# Designing a minibinder for a Fusarium antifungal protein

The target, an antifungal protein from Fusarium: MHFAAVLTAATALAMGASADANADASPEPHSKPGPYESVISARIWGSRDCGGHGNALNYGELTLRGIDNNECHKFEHKIKSVHQYSHADHCKLVLYHDDRCKHGKHIKDGQCRETLRRFRSYRVECK

The starting binder, 81 residues long: MKKLKTFRITMNFVYDLGEGERLTRRVIGPAEIDVNNLEEDLKEVLKFAEKLKKKYKEESKKQFGLDEVKFLSVKIILKEV

Computed backbone of the complex, before any changes:
């Protein structure tokens, strides 16, 4: 079964960042990201489906860095969908329907979250 | 005789989270497919997709704290590279 073995490896690659890096040599739980280190990479859209129906309302890349940790940021446009590409270890992006980061849910790599309402604010949370 | 060729497989799984919220999970990766035994390898692709569908459903329920998450669709594209 060559197919099953190869596809399993492809699934590991497709499910996000290299998982192997943390298996063996973790000399301490983690260090905080540097202030200019990229901790989140995502794309934000004014339409639902993260560009599934074309490039309309593509508001560009959302790149967050260590200095953005625990800072509430407001979206400048009406955002209907967000697709996350990557995250730094121990960091997560939280999306909110309010503009003060009060009640939100996170997003993971490879996910497109979309809403009939709008996302109004966001915050990266690094532990 | 086997004739292995490399394909790029893309799978897009779409789930309804309720209350106007949806989640799409995309998987992209290479696969070696025996083009002289295509039917059997395509069955394996479908088995793999079913496994992922169930996995992503359960992960989404945990991630969003939901009792139910409704699977809406999956799109599978195979492209020889």
């Amino acid at each position: 079964m060559h197919f099953a073995a190869v596809l399993t490896a492809a699934t590991a690659l497709a499910m996000g960042a290299s998982a192997d890096a943390n298996a063996d040599a973790s000399p301490e739980p983690h260090s905080k990201p540097g202030p200019y280190e990229s901790v989140i990479s995502a794309r934000i859209w004014g339409s639902r489906d993260c560009g599934g129906h074309g490039n309309a309302l593509n508001y560009g890349e959302l790149t967050l860095r260590g200095i953005d940790n625990n800072e509430c940021h407001k979206f400048e446009h009406k955002i209907k969908s967000v697709h996350q590409y990557s995250h730094a270890d121990h960091c997560k992006l939280v999306l909110y329907h309010d503009d003060r980061c009060k009640h939100g849910k996170h997003i993971k790599d490879g996910q497109c979250r979309e809403t009939l309402r709008r996302f109004r604010s966001y915050r990266v949370e690094c532990k | 005789m086997k004739k292995l060729k490399t394909f790029r497989i893309t799978m897009n799984f779409v789930y309804d989270l309720g209350e106007g919220e949806r989640l799409t999970r995309r998987v992209i990766g290479p696969a070696e497919i025996d083009v002289n035994n295509l039917e059997e390898d395509l069955k394996e692709v479908l088995k793999f997709a079913e496994k992922l569908k169930k996995k992503y459903k359960e992960e989404s329920k945990k991630q969003f704290g939901l009792d139910e998450v409704k699977f809406l669709s999956v799109k599978i594209i195979l492209k020889e590279v």

The binder's second strand pairs with the target's backbone at Gly110, Cys112 and Glu114, while binder Glu21 forms salt bridges with target Arg113 and Arg117. The binder's helix covers target Phe3 and Leu7, and its far end meets the target loop from Lys105 to Lys108.

All structures and binding outcomes here are computed, not measured. Each candidate adds mutations to the current lead, the best binder so far.

## The paired strand

How do Arg22His and Pro30Met together change binding?

They sharply erode predicted binding and are dropped. In the lead, binder Arg22 lies against target Glu114 and pairs with its backbone, despite the like charge of target Arg48 nearby. Binder Pro30 rests on target Ala10. The candidate cannot be placed reliably on the target, so contacts cannot show which mutation does the damage.

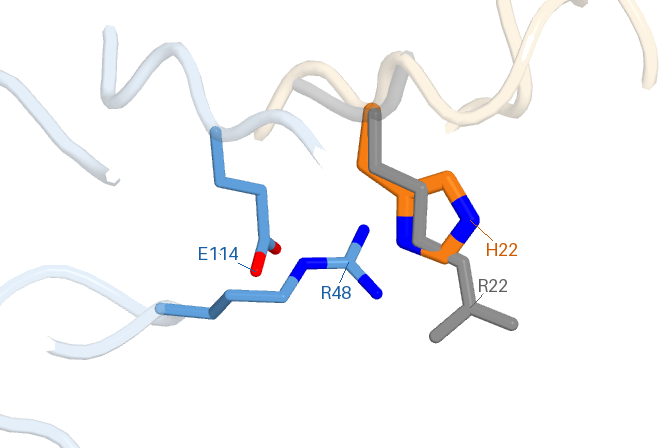
Arg22His near target Arg48 and Glu114, with the old side chain gray, the new one orange and target residues blue. Dashes in these pictures mark polar contacts in a single prediction; a bond that most other predictions lack is treated as absent in the text.

Should I expect Arg25Leu to leave binding intact, or change it?

Expect a change for the better, making this the current lead. Both side chains lie against target Gln111. Leucine may help by keeping that contact without a positive charge near a basic stretch of the target.

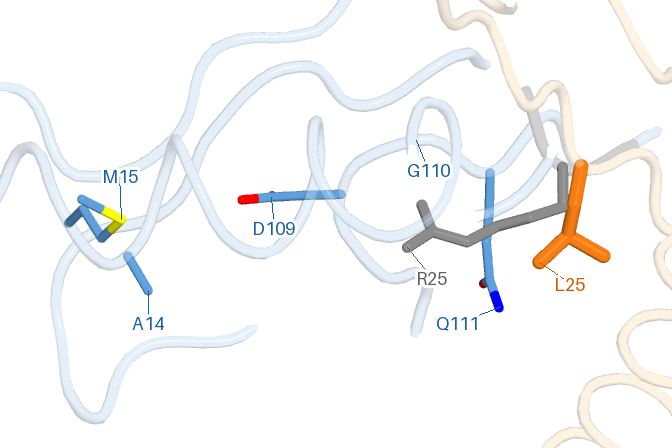
Arg25Leu with target Met15, Gly110 and Gln111.

Is Arg26Lys predicted to weaken binding?

No, comparable binding is predicted, and the lead stands. Binder Arg26 hydrogen-bonds to the backbone of target Asp49 in the current lead, whereas Lys26 pairs backbone to backbone with target Gly110. The charge is unchanged, and the exchange appears roughly even.

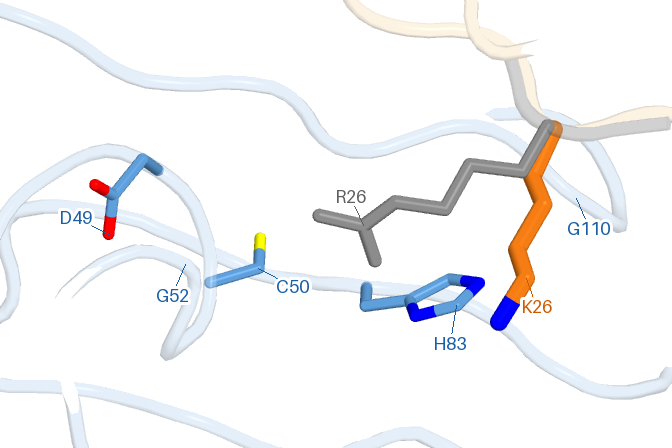
Arg26Lys with target Asp49 and Gly110.

Is Arg26Glu with Ile28Lys a downgrade?

No, it is a predicted upgrade, and both mutations carry forward. Binder position 26 trades its bond to target Asp49 for backbone pairing with target Gly110, while position 28 has no lasting contact before or after. Lysine at 26 makes the same trade without benefit, so that bond alone is an unlikely explanation. The binder also shifts on the target, and neither mutation can take sole credit.

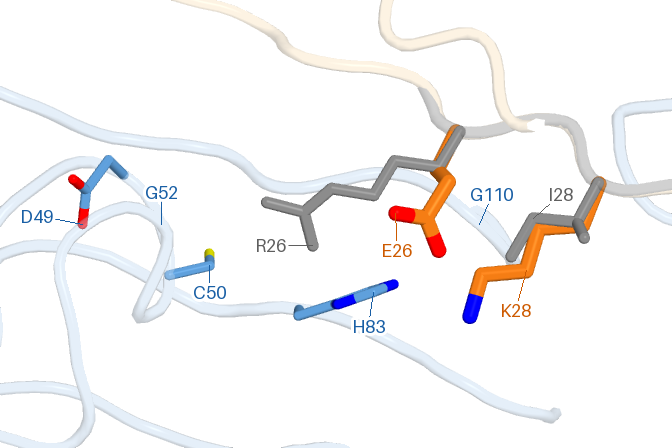
Arg26Glu and Ile28Lys with target Asp49, His83 and Gly110.

## The helix and the strand beside it

What do Val45Met and Glu59Phe do to binding?

They weaken it in the prediction, so neither is kept. On the binder's helix, Met45 touches target Phe3 as valine does, and Phe59 reaches target Met15 and Lys108 where glutamate has no stable partner. However, binder Gln63 loses its hydrogen bond to the backbone of target His106. The added bulk may unsettle that end of the helix.

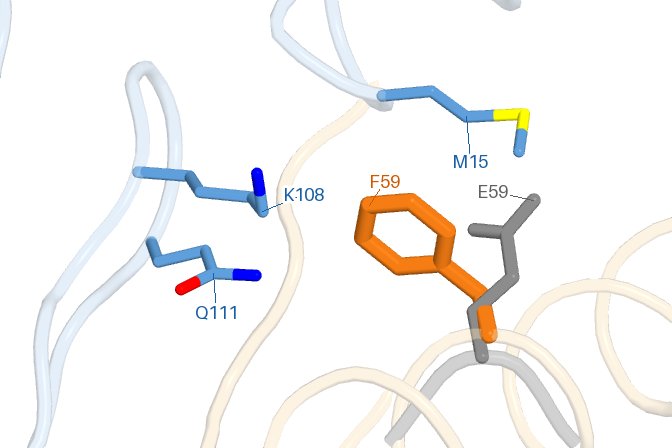
Glu59Phe with target Met15, Lys108 and Gln111.

Should I expect binding to change with Lys2Pro and Leu25Asn?

Yes, predicted binding improves greatly, and this candidate becomes the lead. Binder position 2, in a loop, makes no lasting target contact either way. On the strand, Asn25 hydrogen-bonds to target Gln111, which leucine only rests against. Pairing two amides plausibly contributes, though the proline's effect is not tested separately.

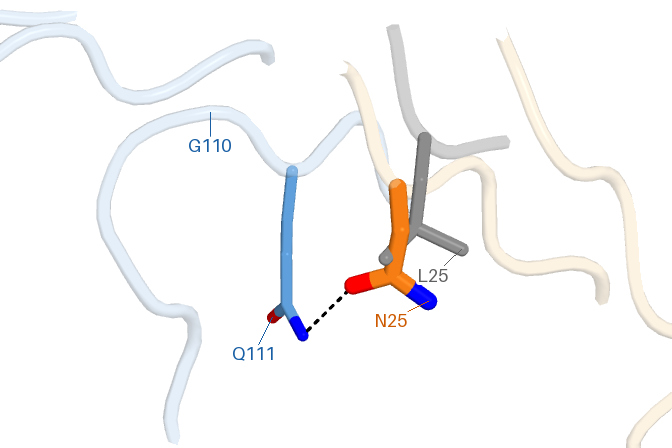
Leu25Asn with target Gly110 and Gln111.

Would Leu4Phe with Phe64Trp be expected to bind less well than the lead?

Yes, far weaker binding is predicted, and both are set aside. Phe4, on the binder's first strand, grazes target His2, where leucine has no stable contact. Binder Trp64 still lies against target Lys105 and Arg113 but lacks Phe64's backbone hydrogen bond to Lys105. Binder Leu23 gains contact with target Arg113, while binder Gln63 stops resting against target His106. The larger ring may fit this loop poorly, although the two mutations are not separated.

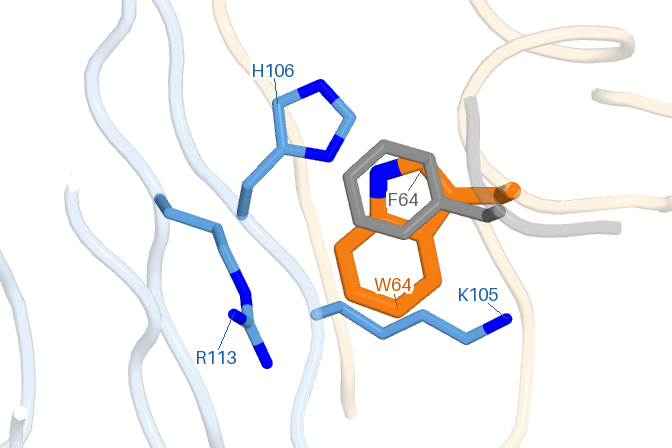
Phe64Trp with target Lys105, His106 and Arg113.

Should Glu26Gln be considered a downgrade?

No, it is modelled as a lateral move, and the lead keeps Glu26. Both residues bond to target Gly110 through the backbone, which suggests that the negative charge is dispensable.

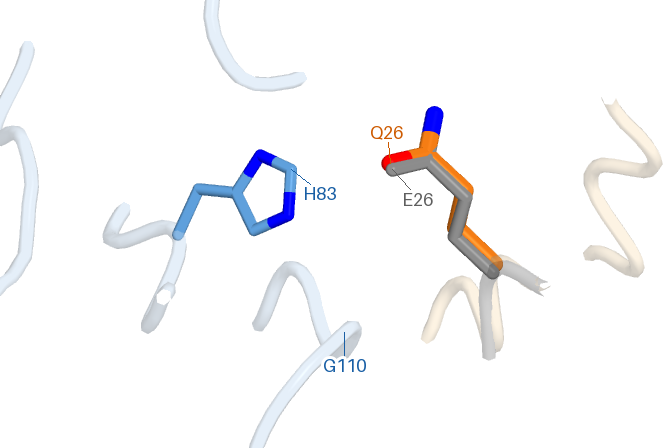
Glu26Gln with target His83 and Gly110.

## Along the target's N-terminal segment

How do Val27Leu and Asp41Glu affect binding?

They leave predicted binding about as it is and are not retained. Binder Leu27 reaches from the strand to target Leu7 and Thr11, which valine does not steadily do. On the helix, Asp41's contact with target Phe3 gives way to Glu41's glancing touches on target Met1, His2 and Phe3. Binder Glu32 gains a backbone bond to target Phe3, and binder Phe48 and Leu52 meet target Thr11 and Met15, respectively. The extra contacts bring no evident benefit.

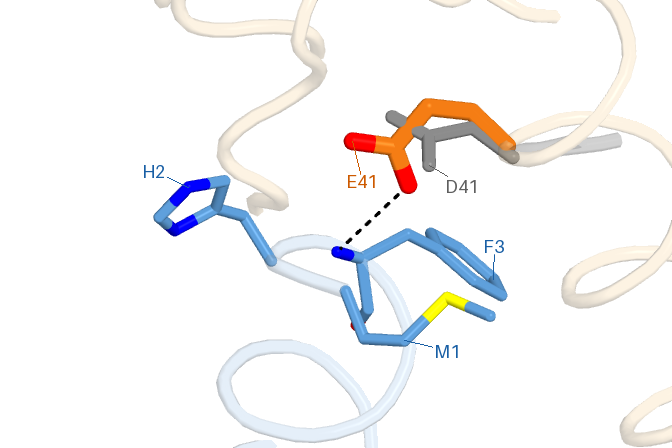
Asp41Glu with target Met1, His2 and Phe3.

Should I expect Lys55Leu to preserve binding, or alter it?

Expect it to stay intact, with no change of lead. Leucine at this helix position settles against target Met15, which lysine only brushes. The hydrophobic match is reasonable but apparently adds little.

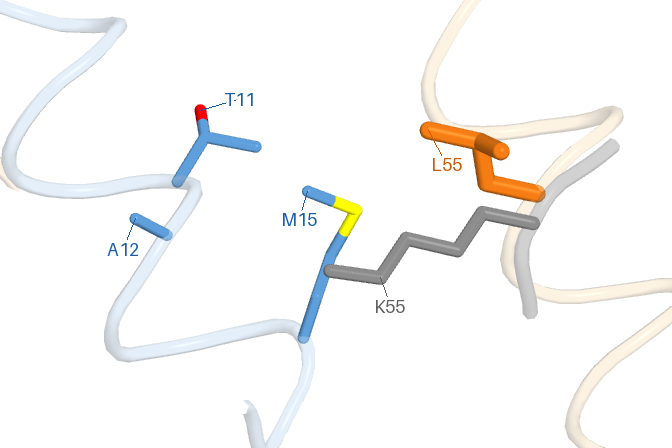
Lys55Leu with target Thr11, Ala12 and Met15.

Would the Glu44Ala candidate be expected to bind less well?

No, similar binding is expected, and the lead is unchanged. Alanine keeps this helix position's contact with target Phe3, and binder Asp34 picks up target His2. Covering the aromatic ring does not seem to require glutamate's length or charge.

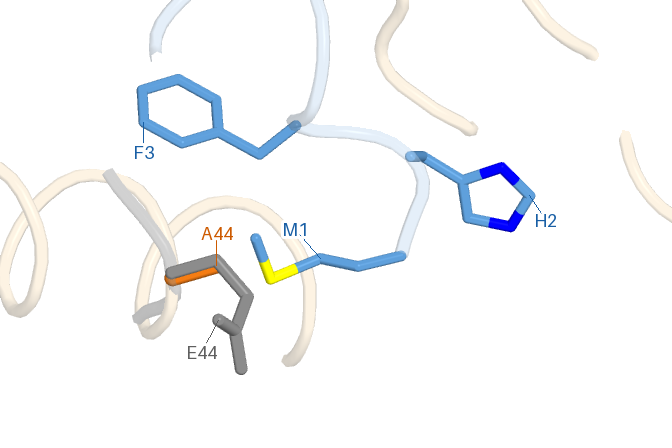
Glu44Ala with target Met1, His2 and Phe3.

Is Lys55Thr a step down from the current lead?

No, the prediction is a sideways step, so Lys55 stays. Threonine gives up the faint touch on target Met15. Since neither firming up nor removing that contact matters much, binder position 55 looks peripheral.

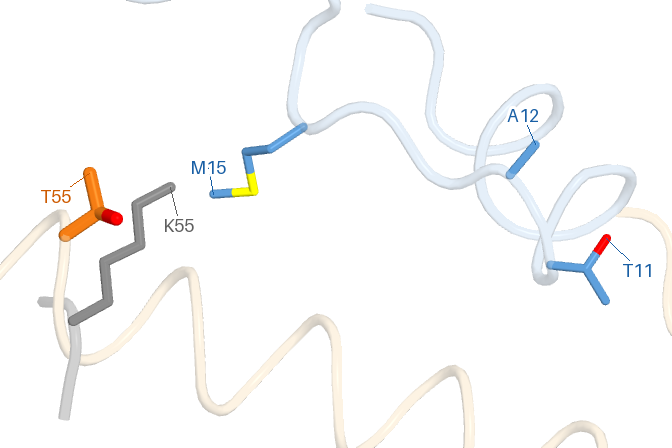
Lys55Thr with target Thr11, Ala12 and Met15.

## Side chains along the paired strand

How does Leu23Tyr change binding?

It severely erodes predicted binding and is discarded. Binder Leu23 sits against target Gln111, and tyrosine touches target Arg113 as well. Its larger, more rigid side chain may crowd the paired strands, though the contacts alone do not explain so large a loss.

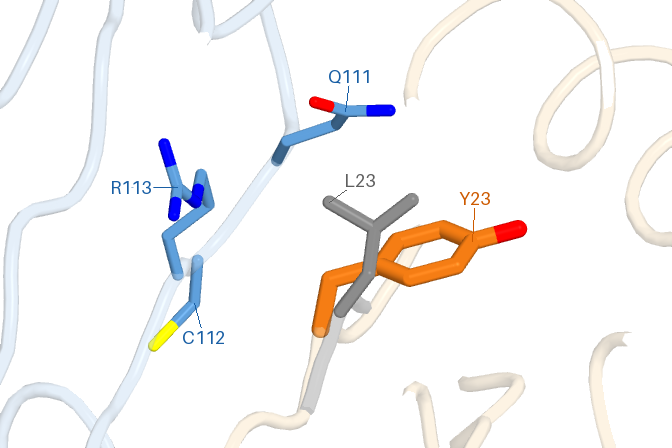
Leu23Tyr with target Gln111, Cys112 and Arg113.

Should I expect Leu23Tyr with Asp41Arg to leave the lead's binding intact, or change it?

Expect a large change for the worse, so neither mutation is kept. Binder Tyr23 again meets target Gln111 and Arg113. Binder Arg41 only skims target Met1 and Phe3, whereas aspartate rests on Phe3. The tyrosine alone suffices for a large drop, and the arginine does not rescue it.

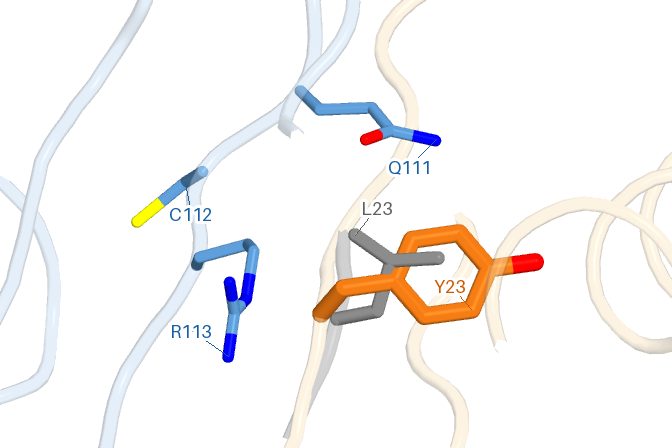
Leu23Tyr beside target Gln111, Cys112 and Arg113.

Is poorer binding predicted with Pro30Thr?

No, predicted binding is about the same, and the lead retains proline. Either residue makes only light contact with target Val6 and Leu7, so proline's ring seems unimportant here.

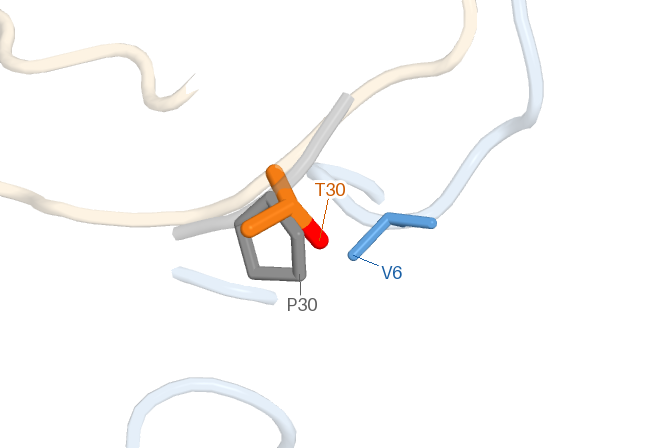
Pro30Thr with target Val6.

Do Asn25Tyr and Glu26Tyr amount to a downgrade?

No, they are predicted to be an even trade, and the lead holds. Binder Tyr25 lies against target Gln111 without asparagine's hydrogen bond. Binder Tyr26 keeps the backbone bond to target Gly110 and adds contact with target His83 and Cys112. That added surface may offset the lost bond, but neither tyrosine is tested alone.

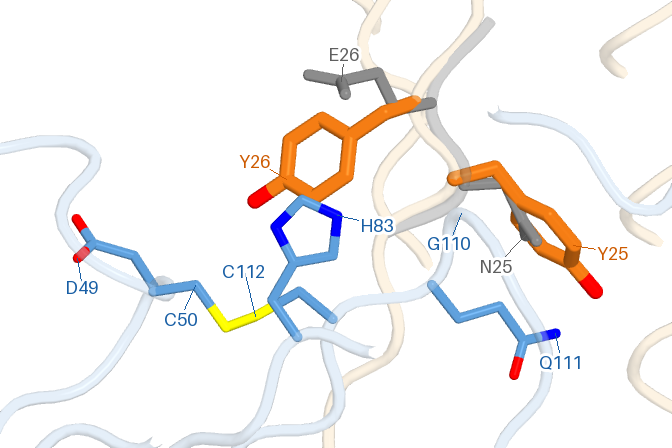
Asn25Tyr and Glu26Tyr with target His83, Gly110, Gln111 and Cys112.

## The whole interface

The best design overall: MPKLKTFRITMNFVYDLGEGERLTNEVKGPAEIDVNNLEEDLKEVLKFAEKLKKKYKEESKKQFGLDEVKFLSVKIILKEV

It differs from the start by Lys2Pro, Arg25Asn, Arg26Glu and Ile28Lys. It is predicted to bind far better, with a confidently modelled interface.

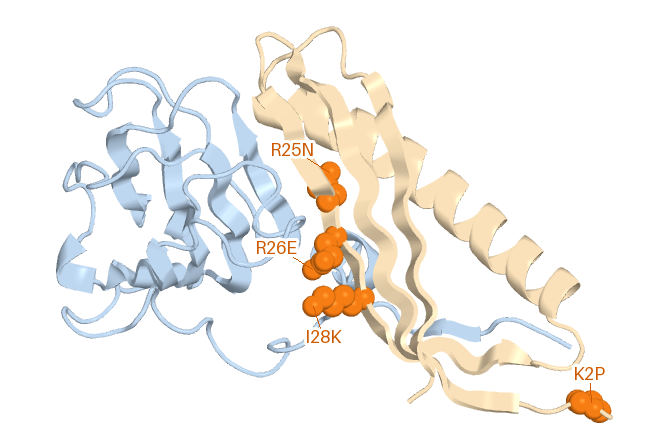
The final complex, with the target pale blue, the binder pale orange and side chains that differ from the start as orange spheres.

What does this target want from a binder?

The predictions favor backbone pairing from binder positions 20, 22, 24 and 26 to target Leu116, Glu114, Cys112 and Gly110. Alongside it, binder Glu21 hydrogen-bonds to target His97 and Thr115 and forms a salt bridge with target Arg117. Leucine is preferred at binder position 23 and an uncharged residue at 25, where the best design's asparagine bonds to target Gln111. Binder position 26 accepts varied side chains.

In that design, binder Ile9, Ala31, Val45 and Phe48 give target Phe3 a hydrophobic seat, while binder Gln63 and Phe64 hold the target's Lys105 to Lys108 loop with an amide and an aromatic ring. Binder positions 44 and 55 tolerate the substitutions tried.

The predictions argue most clearly against tyrosine at binder position 23. They also disfavor Arg22His with Pro30Met, Val45Met with Glu59Phe, and Leu4Phe with Phe64Trp. Overall, they favor preserving the strand pairing and the loop hydrogen bonds over adding bulk for extra contact.